# Nanobody changes at a helical site on adenosylcobinamide kinase

The target was adenosylcobinamide kinase from Serinicoccus, or possibly one domain of it.

Target sequence: MTSTLVLGSADSGVARHAASLLRGHDAVTCLVTASPPVPAGIADFRERLGQMPGERPEGWTEVPVTSLSMALLASRRPVLVSSVPDWLWSVVESEGLWDDPRAAARHMEPMLEEAAVALRAVPFDVVLVSNEPAAPTASDDRDALLLAELLGVANTRLSAACAQVHVVTAGRVLDLSGARPVPAG

Starting nanobody: QVQLVESGGGSVQAGGSLRLSCVASGDTDSIYVMGWFRQAPGKEREGVAALNVVFGDTYYADSVKGRFTVSLDNAKNTVYLQMNSLKPEDTALYYCAATKTVVSNPLNPEEYDYWGQGTQVTVSA

Predicted structure:
């Protein structure tokens, strides 16, 4: 079993690559956000998976995610986390924390730690799909800025917890699994 | 409400060092970003250094990069500015500032809600 964080933009082929890592499995649980907004940094991962006929075997089922660690620990099948950004958005939204970024960060820290523990504990393959947040612009609203900051932290924590890290860019897959980590603070 | 009190200013010769302190009190658990700003006579207030108090990221003006270091002691709700290799151009009234919200530019004084009274730094040739 292995855990892989796959980083890439929506149109980079990130969804195809993530699916290919799990193609040998007849049955995969796809964790999705129950009522996502239009994803800012990632197109609807589920829809892009469906744009590759034969890429989504019959046994792949969608399950709404609220707690990533609980969903991982409850599964008996390989897991695809379809969008880390959408998951983070849904957490901040459901907890009503957009106006209190320190509280949002404090809420997220233990959730990421619990997810990291779960990733190391489960006996099946896990693939998580995420993107690197874009640099802030003058036109970004406050909520986008907060989500970008939280996503940067989440990607760093998930990268440290996963056995493999892949970046999908320009139609290529770059394997960062052996790359030297930035020293912890 | 958040109150900020600076200390550590003074006079020093060029090449010297000073360490400024800013003690935060009041509703400090909601502070998200703290920063140091300065204003020389006849000039606009400018950002010097800033720190995200949750994630620890730091930001520096180009004019002070490599010479100044911002740091935080969470137990004391105190942010520090270590100023090394001081130049006459660093002479200014230095302010501590804080905000409870995300910022797009941590060195932009307009993004900060709470301000200290300032502490004078004078660097002689």
């Amino acid at each position: 079993m292995t855990s892989t964080l796959v980083l890439g933009s929506a149109d980079s082929g990130v969804a195809r690559h993530a699916a290919s890592l799990l193609r040998g499995h007849d049955a995969v649980t796809c964790l999705v956000t129950a009522s996502p907004p239009v994803p800012a940094g990632i197109a609807d991962f589920r829809e892009r998976l469906g744009q590759m006929p034969g890429e989504r075997p019959e046994g792949w089922t969608e399950v709404p995610v609220t707690s990533l660690s609980m969903a991982l620990l409850a599964s008996r099948r390989p897991v695809l986390v379809s969008s880390v950004p959408d998951w983070l958005w849904s957490v901040v939204e459901s907890e009503g924390l957009w106006d209190d970024p320190r509280a949002a960060a404090r809420h997220m820290e233990p959730m990421l730690e619990e997810a990291a523990v779960a990733l190391r504990a489960v006996p099946f393959d896990v693939v998580l799909v995420s993107n690197e947040p874009a640099a802030p612009t003058a036109s970004d609203d406050r909520d986008a800025l907060l989500l970008a900051e939280l996503l940067g932290v989440a990607n760093t924590r998930l990268s440290a917890a996963c056995a493999q890290v892949h970046v999908v860019t320009a139609g290529r897959v770059l394997d960062l699994s052996g790359a030297r980590p930035v020293p912890a603070g | 409400q958040v109150q900020l009190v600076e200390s550590g200013g003074g006079s020093v010769q060029a090449g010297g060092s000073l360490r400024l302190s800013c003690v935060a009190s009041g509703d400090t658990d909601s502070i998200y970003v703290m920063g140091w700003f300065r204003q020389a006579p006849g000039k606009e207030r400018e950002g010097v250094a800033a720190l995200n108090v949750v994630f620890g990221d730091t930001y520096y003006a180009d004019s002070v990069k490599g010479r100044f270091t911002v740091s935080l002691d969470n137990a004391k709700n105190t942010v520090y500015l270590q100023m090394n290799s001081l130049k006459p151009e660093d002479t200014a009234l230095y302010y501590c500032a804080a905000t409870k919200t995300v910022v797009s530019n941590p060195l932009n004084p307009e993004e900060y809600d709470y301000w200290g009274q300032g502490t004078q730094v004078t660097v002689s040739a």

The site lay mainly on two helical stretches of the target, P101 to E109 and R142 to R157, where nonpolar side chains sit among charged ones. Numbering is sequential along each chain, not an antibody scheme. All structures and binding effects here were computed, not measured, and may be mistaken.

Each round changed the current lead, initially the starting nanobody, and only improvements were carried forward.

## Round 1: I31Q+Y32D

I31Q+Y32D, in CDR1, reduced predicted binding. The binder's I31 had made a backbone hydrogen bond to target R102, while Y32 lay against target P101, R102 and E149 and hydrogen-bonded to E149. The variant could not be placed reliably. Swapping the ring for an acid near E149 was a plausible cause, though the changes were not separated.

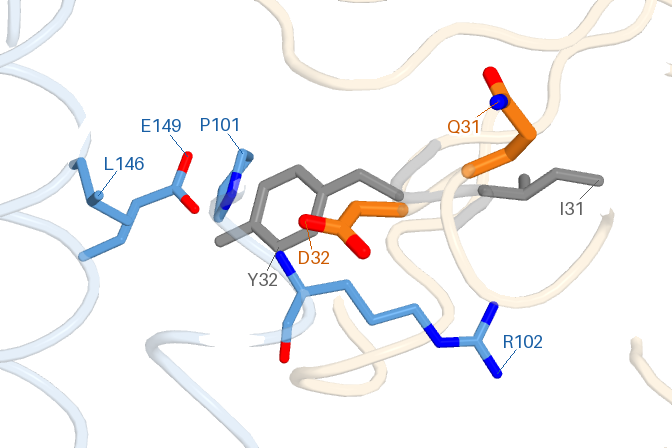
I31Q+Y32D overlaid on the earlier pose near target P101, R102, L146 and E149, with old side chains gray, new ones orange and target residues blue. Dashes in these pictures mark polar contacts in a single prediction; only those that persist from model to model count as bonds in the text.

## Round 2: N52D

Once N52D was made in CDR2, the modelled interaction was undermined. The binder's N52 had only grazed target E149, and with aspartate no dependable pose emerged. Repulsion between the two acids was a likely reason.

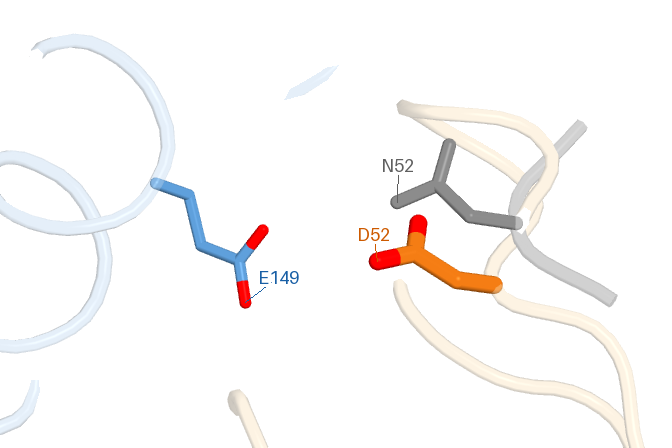
N52D beside target E149.

## Round 3: T28I+V102Y

Given T28I+V102Y, predicted binding dropped. In CDR1, T28 had hydrogen-bonded through its backbone to target R102. In CDR3, V102 had nestled against target P101, R142, L145 and L146. The new pose was uncertain. Tyrosine may have crowded that patch, but T28I could also have contributed.

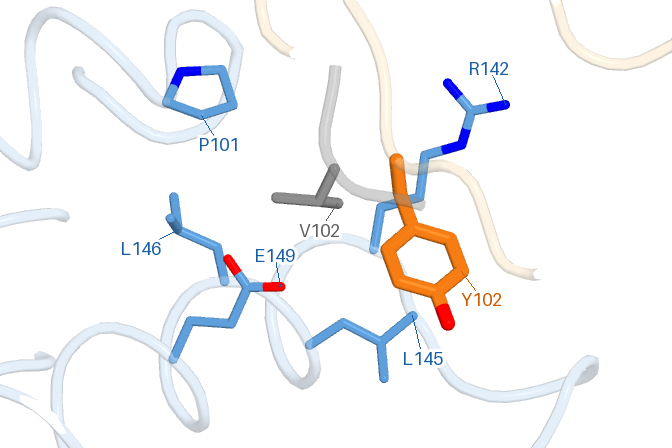
V102Y among target P101, R142, L145, L146 and E149.

## Round 4: N52R+S104K

N52R+S104K improved predicted binding and became the current lead. R52 turned a marginal contact with target E149 into packing and a salt bridge. In CDR3, where serine had just brushed target L145, K104 lay along it and hydrogen-bonded to the backbone of target T137 and A138.

Binder V54 also gained target A105 and binder F55 gained L150, while binder V102 lost R142. Both long, positive side chains had found suitable partners, so neither could take sole credit.

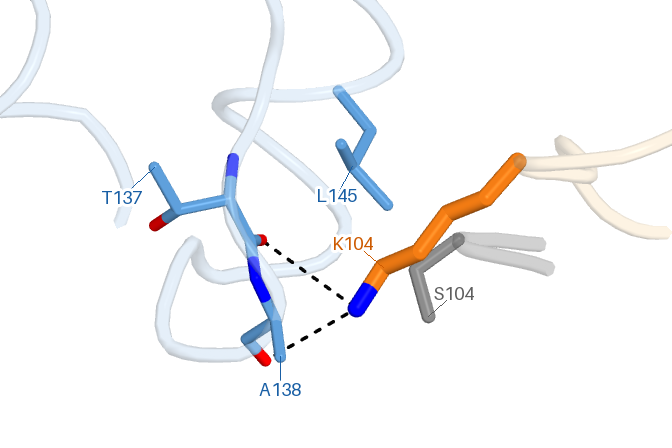
S104K with target T137, A138 and L145.

## Round 5: V54L

With V54L in CDR2, the modelled interaction was badly undermined. Valine had rested against target R102, A105 and R106, whereas leucine gave no trustworthy pose. Since both are hydrophobic, the result suggested little room for a longer side chain against this helix.

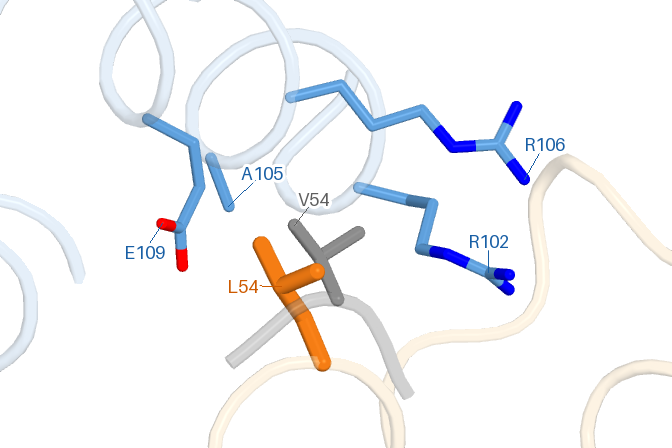
V54L near target R102, A105, R106 and E109.

## Round 6: S30A+Y32N

Predicted binding fell sharply with S30A+Y32N, and the binder's placement became doubtful. Its S30 had scarcely reached target R102, while Y32 had covered P101, R102 and E149 and hydrogen-bonded to the glutamate. Losing the ring seemed the likelier cause, although S30A was not tried alone.

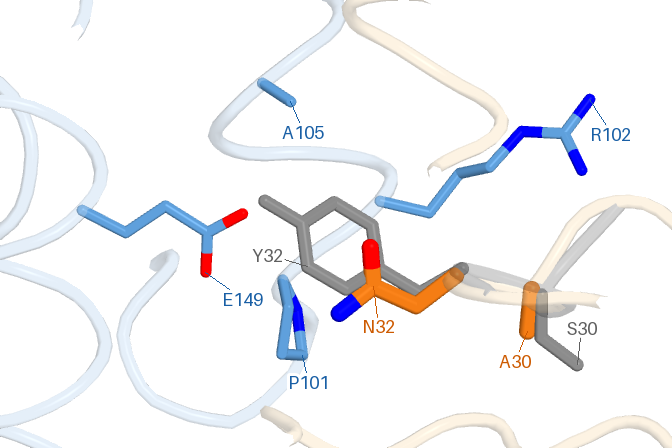
S30A+Y32N overlaid on the earlier pose near target P101, R102, A105 and E149.

## Round 7: D29T+R52Q

D29T+R52Q lowered predicted binding. In the current lead, D29 of CDR1 made a backbone hydrogen bond to target R106; T29 merely skimmed R102. Neutral Q52 gave up the salt bridge and most contact with target E149. Either loss could have mattered.

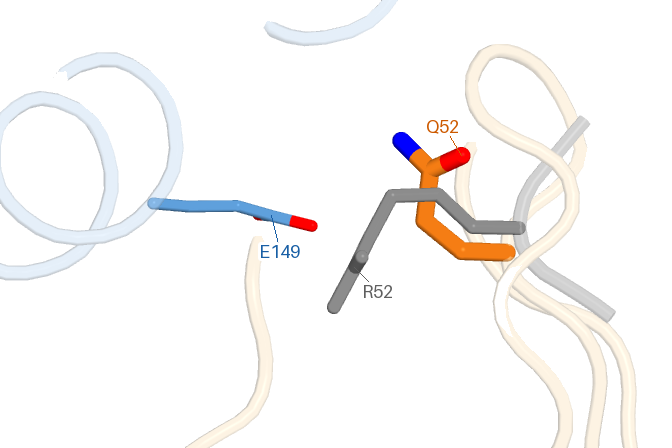
R52Q beside target E149.

## Round 8: T101N

Once T101N was made in CDR3, the modelled interaction was strengthened, and this variant became the current lead. Threonine had leaned on target R142, but asparagine touched R142 and P101 only lightly. Binder Y32 gained target A105, and binder V54 traded R102 for E109. The binder may have settled differently, but the contacts did not clearly explain the gain.

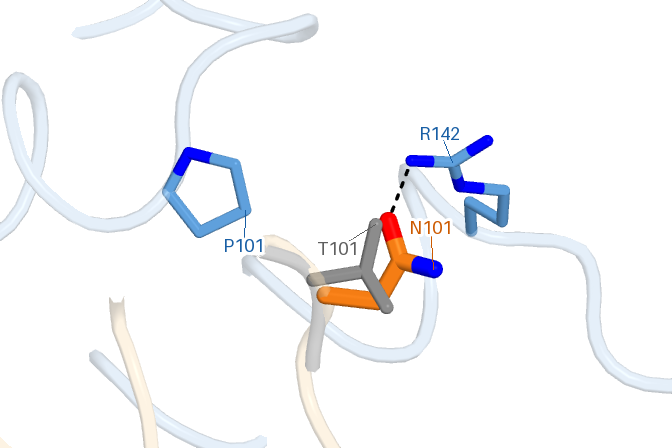
T101N near target P101 and R142.

## Round 9: R52S+V103S

Given R52S+V103S, predicted binding dropped steeply, and no convincing pose remained. The binder's R52 had formed the salt bridge to target E149, while V103 in CDR3 had no consistent target contact. Short, uncharged serine could not replace that bridge, though an indirect effect of V103S on its loop was also possible.

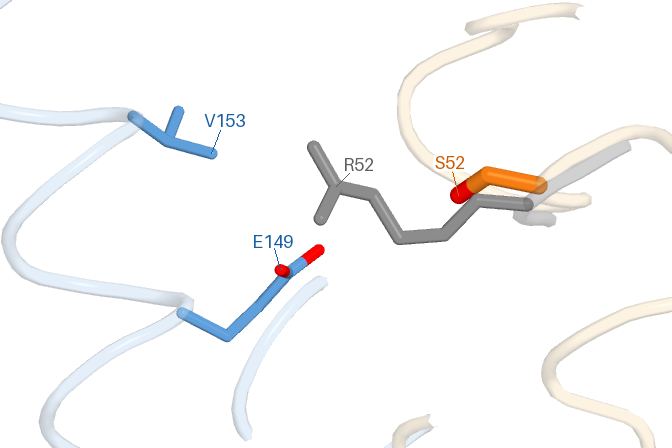
R52S near target E149 and V153.

## Round 10: F55E

F55E, in CDR2, greatly reduced predicted binding. The phenylalanine had covered target A105, E109, L150 and V153, and without it the pose was unreliable. Glutamate probably suited this spot poorly, bringing a charge to a largely nonpolar patch flanked by the acidic E109 and E149.

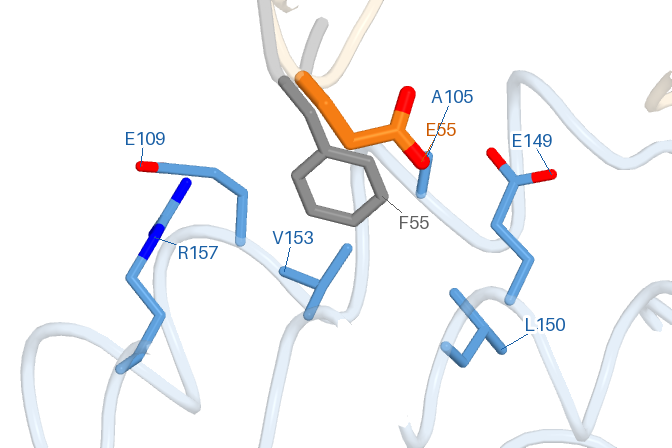
F55E overlaid on the earlier pose near target A105, E109, E149, L150, V153 and R157.

## Round 11: V102I

With V102I, the modelled interaction weakened. The binder's valine had contacted target P101, L145, L146 and E149. Isoleucine kept all but P101, and binder Y32 lost target A105. Even one extra carbon apparently disturbed the fit, consistent with the earlier tyrosine variant.

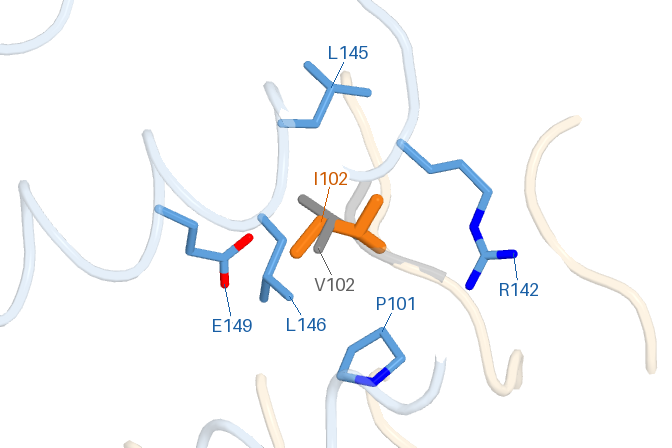
V102I among target P101, R142, L145, L146 and E149.

## Round 12: Y32Q

Predicted binding fell sharply with Y32Q, and the pose could not be trusted. The binder's tyrosine had spanned target P101, R102, A105 and E149, hydrogen-bonding to the last. Glutamine can also donate hydrogen bonds, so this single change suggested that the ring's breadth and reach mattered, in line with the aspartate and asparagine variants.

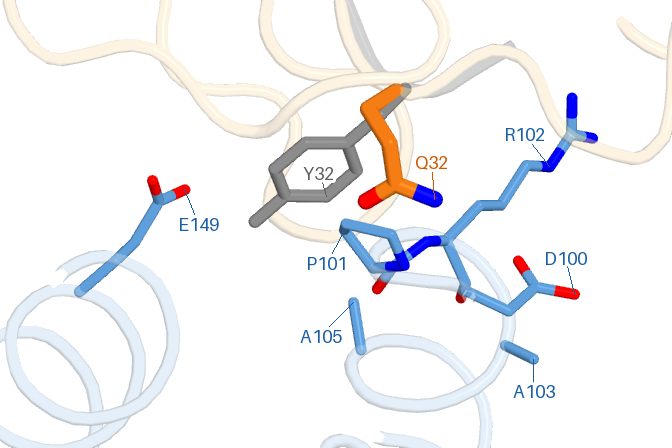
Y32Q overlaid on the earlier pose near target D100, P101, R102, A103, A105 and E149.

## Round 13: R52L

R52L cut predicted binding severely. Leucine made no salt bridge and hardly met target E149. Binder V54 regained target R102, while binder Y32 lost A105. This change isolated the arginine's importance, and together with the other variants at this position it pointed to a need for positive charge within reach of E149.

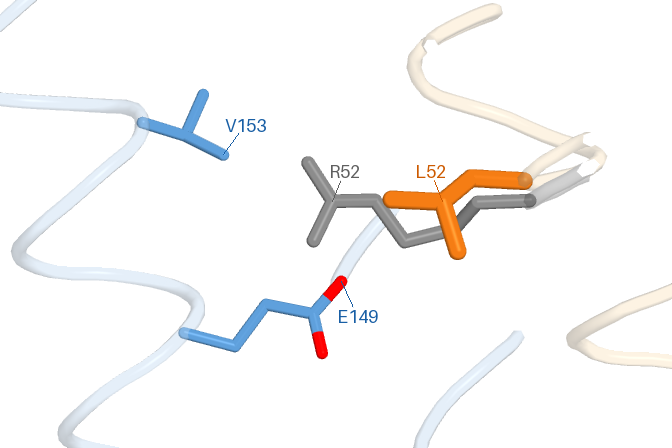
R52L near target E149 and V153.

## Round 14: T28L

Once T28L was made, the modelled interaction was weaker. The binder's backbone hydrogen bond to target R102 survived the change, so the contacts left the decline unexplained.

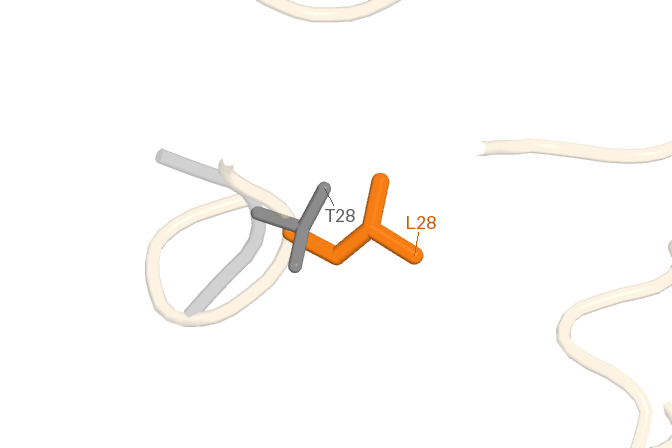
T28L, with no target residue close enough to be drawn.

## Round 15: V53D

Given V53D in CDR2, predicted binding rose, and the change was kept. Valine had simply rested against target R102, whereas aspartate formed a salt bridge with it, the likely source of the gain. CDR1 contacts shifted too: the backbone hydrogen bonds from T28 and I31 to R102 gave way to one from D29, and S30 gained a hydrogen bond to target D100.

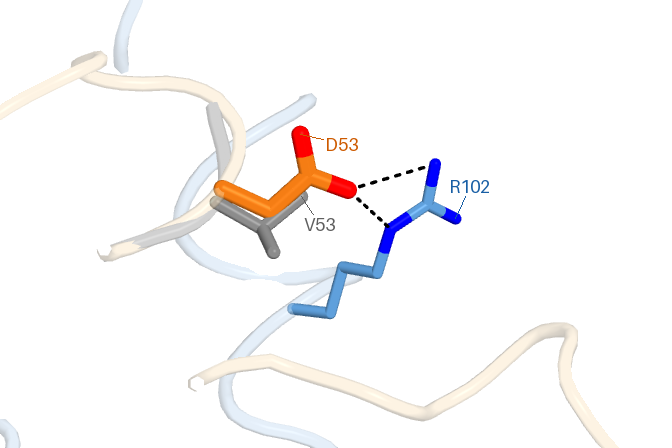
V53D beside target R102.

## The resulting design

The best design carried N52R+V53D+T101N+S104K. It was predicted to bind far better than the start, with moderate confidence in the modelled interface.

Final nanobody: QVQLVESGGGSVQAGGSLRLSCVASGDTDSIYVMGWFRQAPGKEREGVAALRDVFGDTYYADSVKGRFTVSLDNAKNTVYLQMNSLKPEDTALYYCAATKNVVKNPLNPEEYDYWGQGTQVTVSA

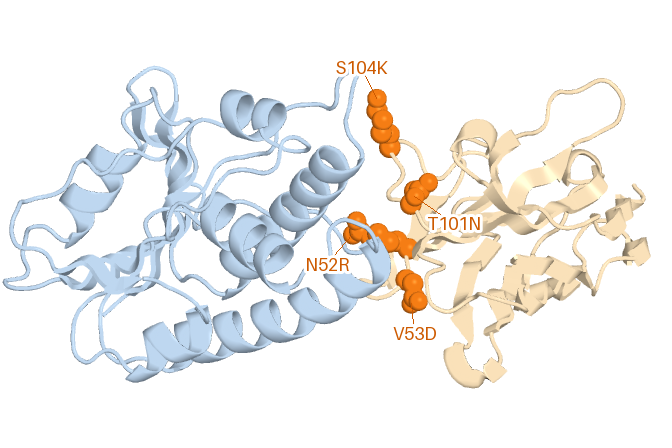
The whole final complex, with the target pale blue, the binder pale orange and side chains that differ from the start as orange spheres.

## What this target wants from a binder

The predictions favored complementary charges beside closely fitted nonpolar contacts. In the binder, that meant arginine at 52 facing target E149 and aspartate at 53 facing target R102. Tyrosine at 32 combined broad packing with a hydrogen bond to E149, and phenylalanine at 55 covered target A105, L150 and V153. Compact valines suited binder position 54, against target A105 and R106, and position 102, against target P101, L145 and L146.

Lysine at binder position 104 reached the backbone of target T137, though its benefit was never isolated. Asparagine at 101 was preferred to threonine for unclear reasons, and CDR1 added hydrogen bonds through D29 and S30.

The predictions argued against placing acids near target E149, removing the positive charge at binder position 52, trading either aromatic ring for a small polar or acidic side chain, enlarging the valines at 54 and 102, or putting leucine at 28.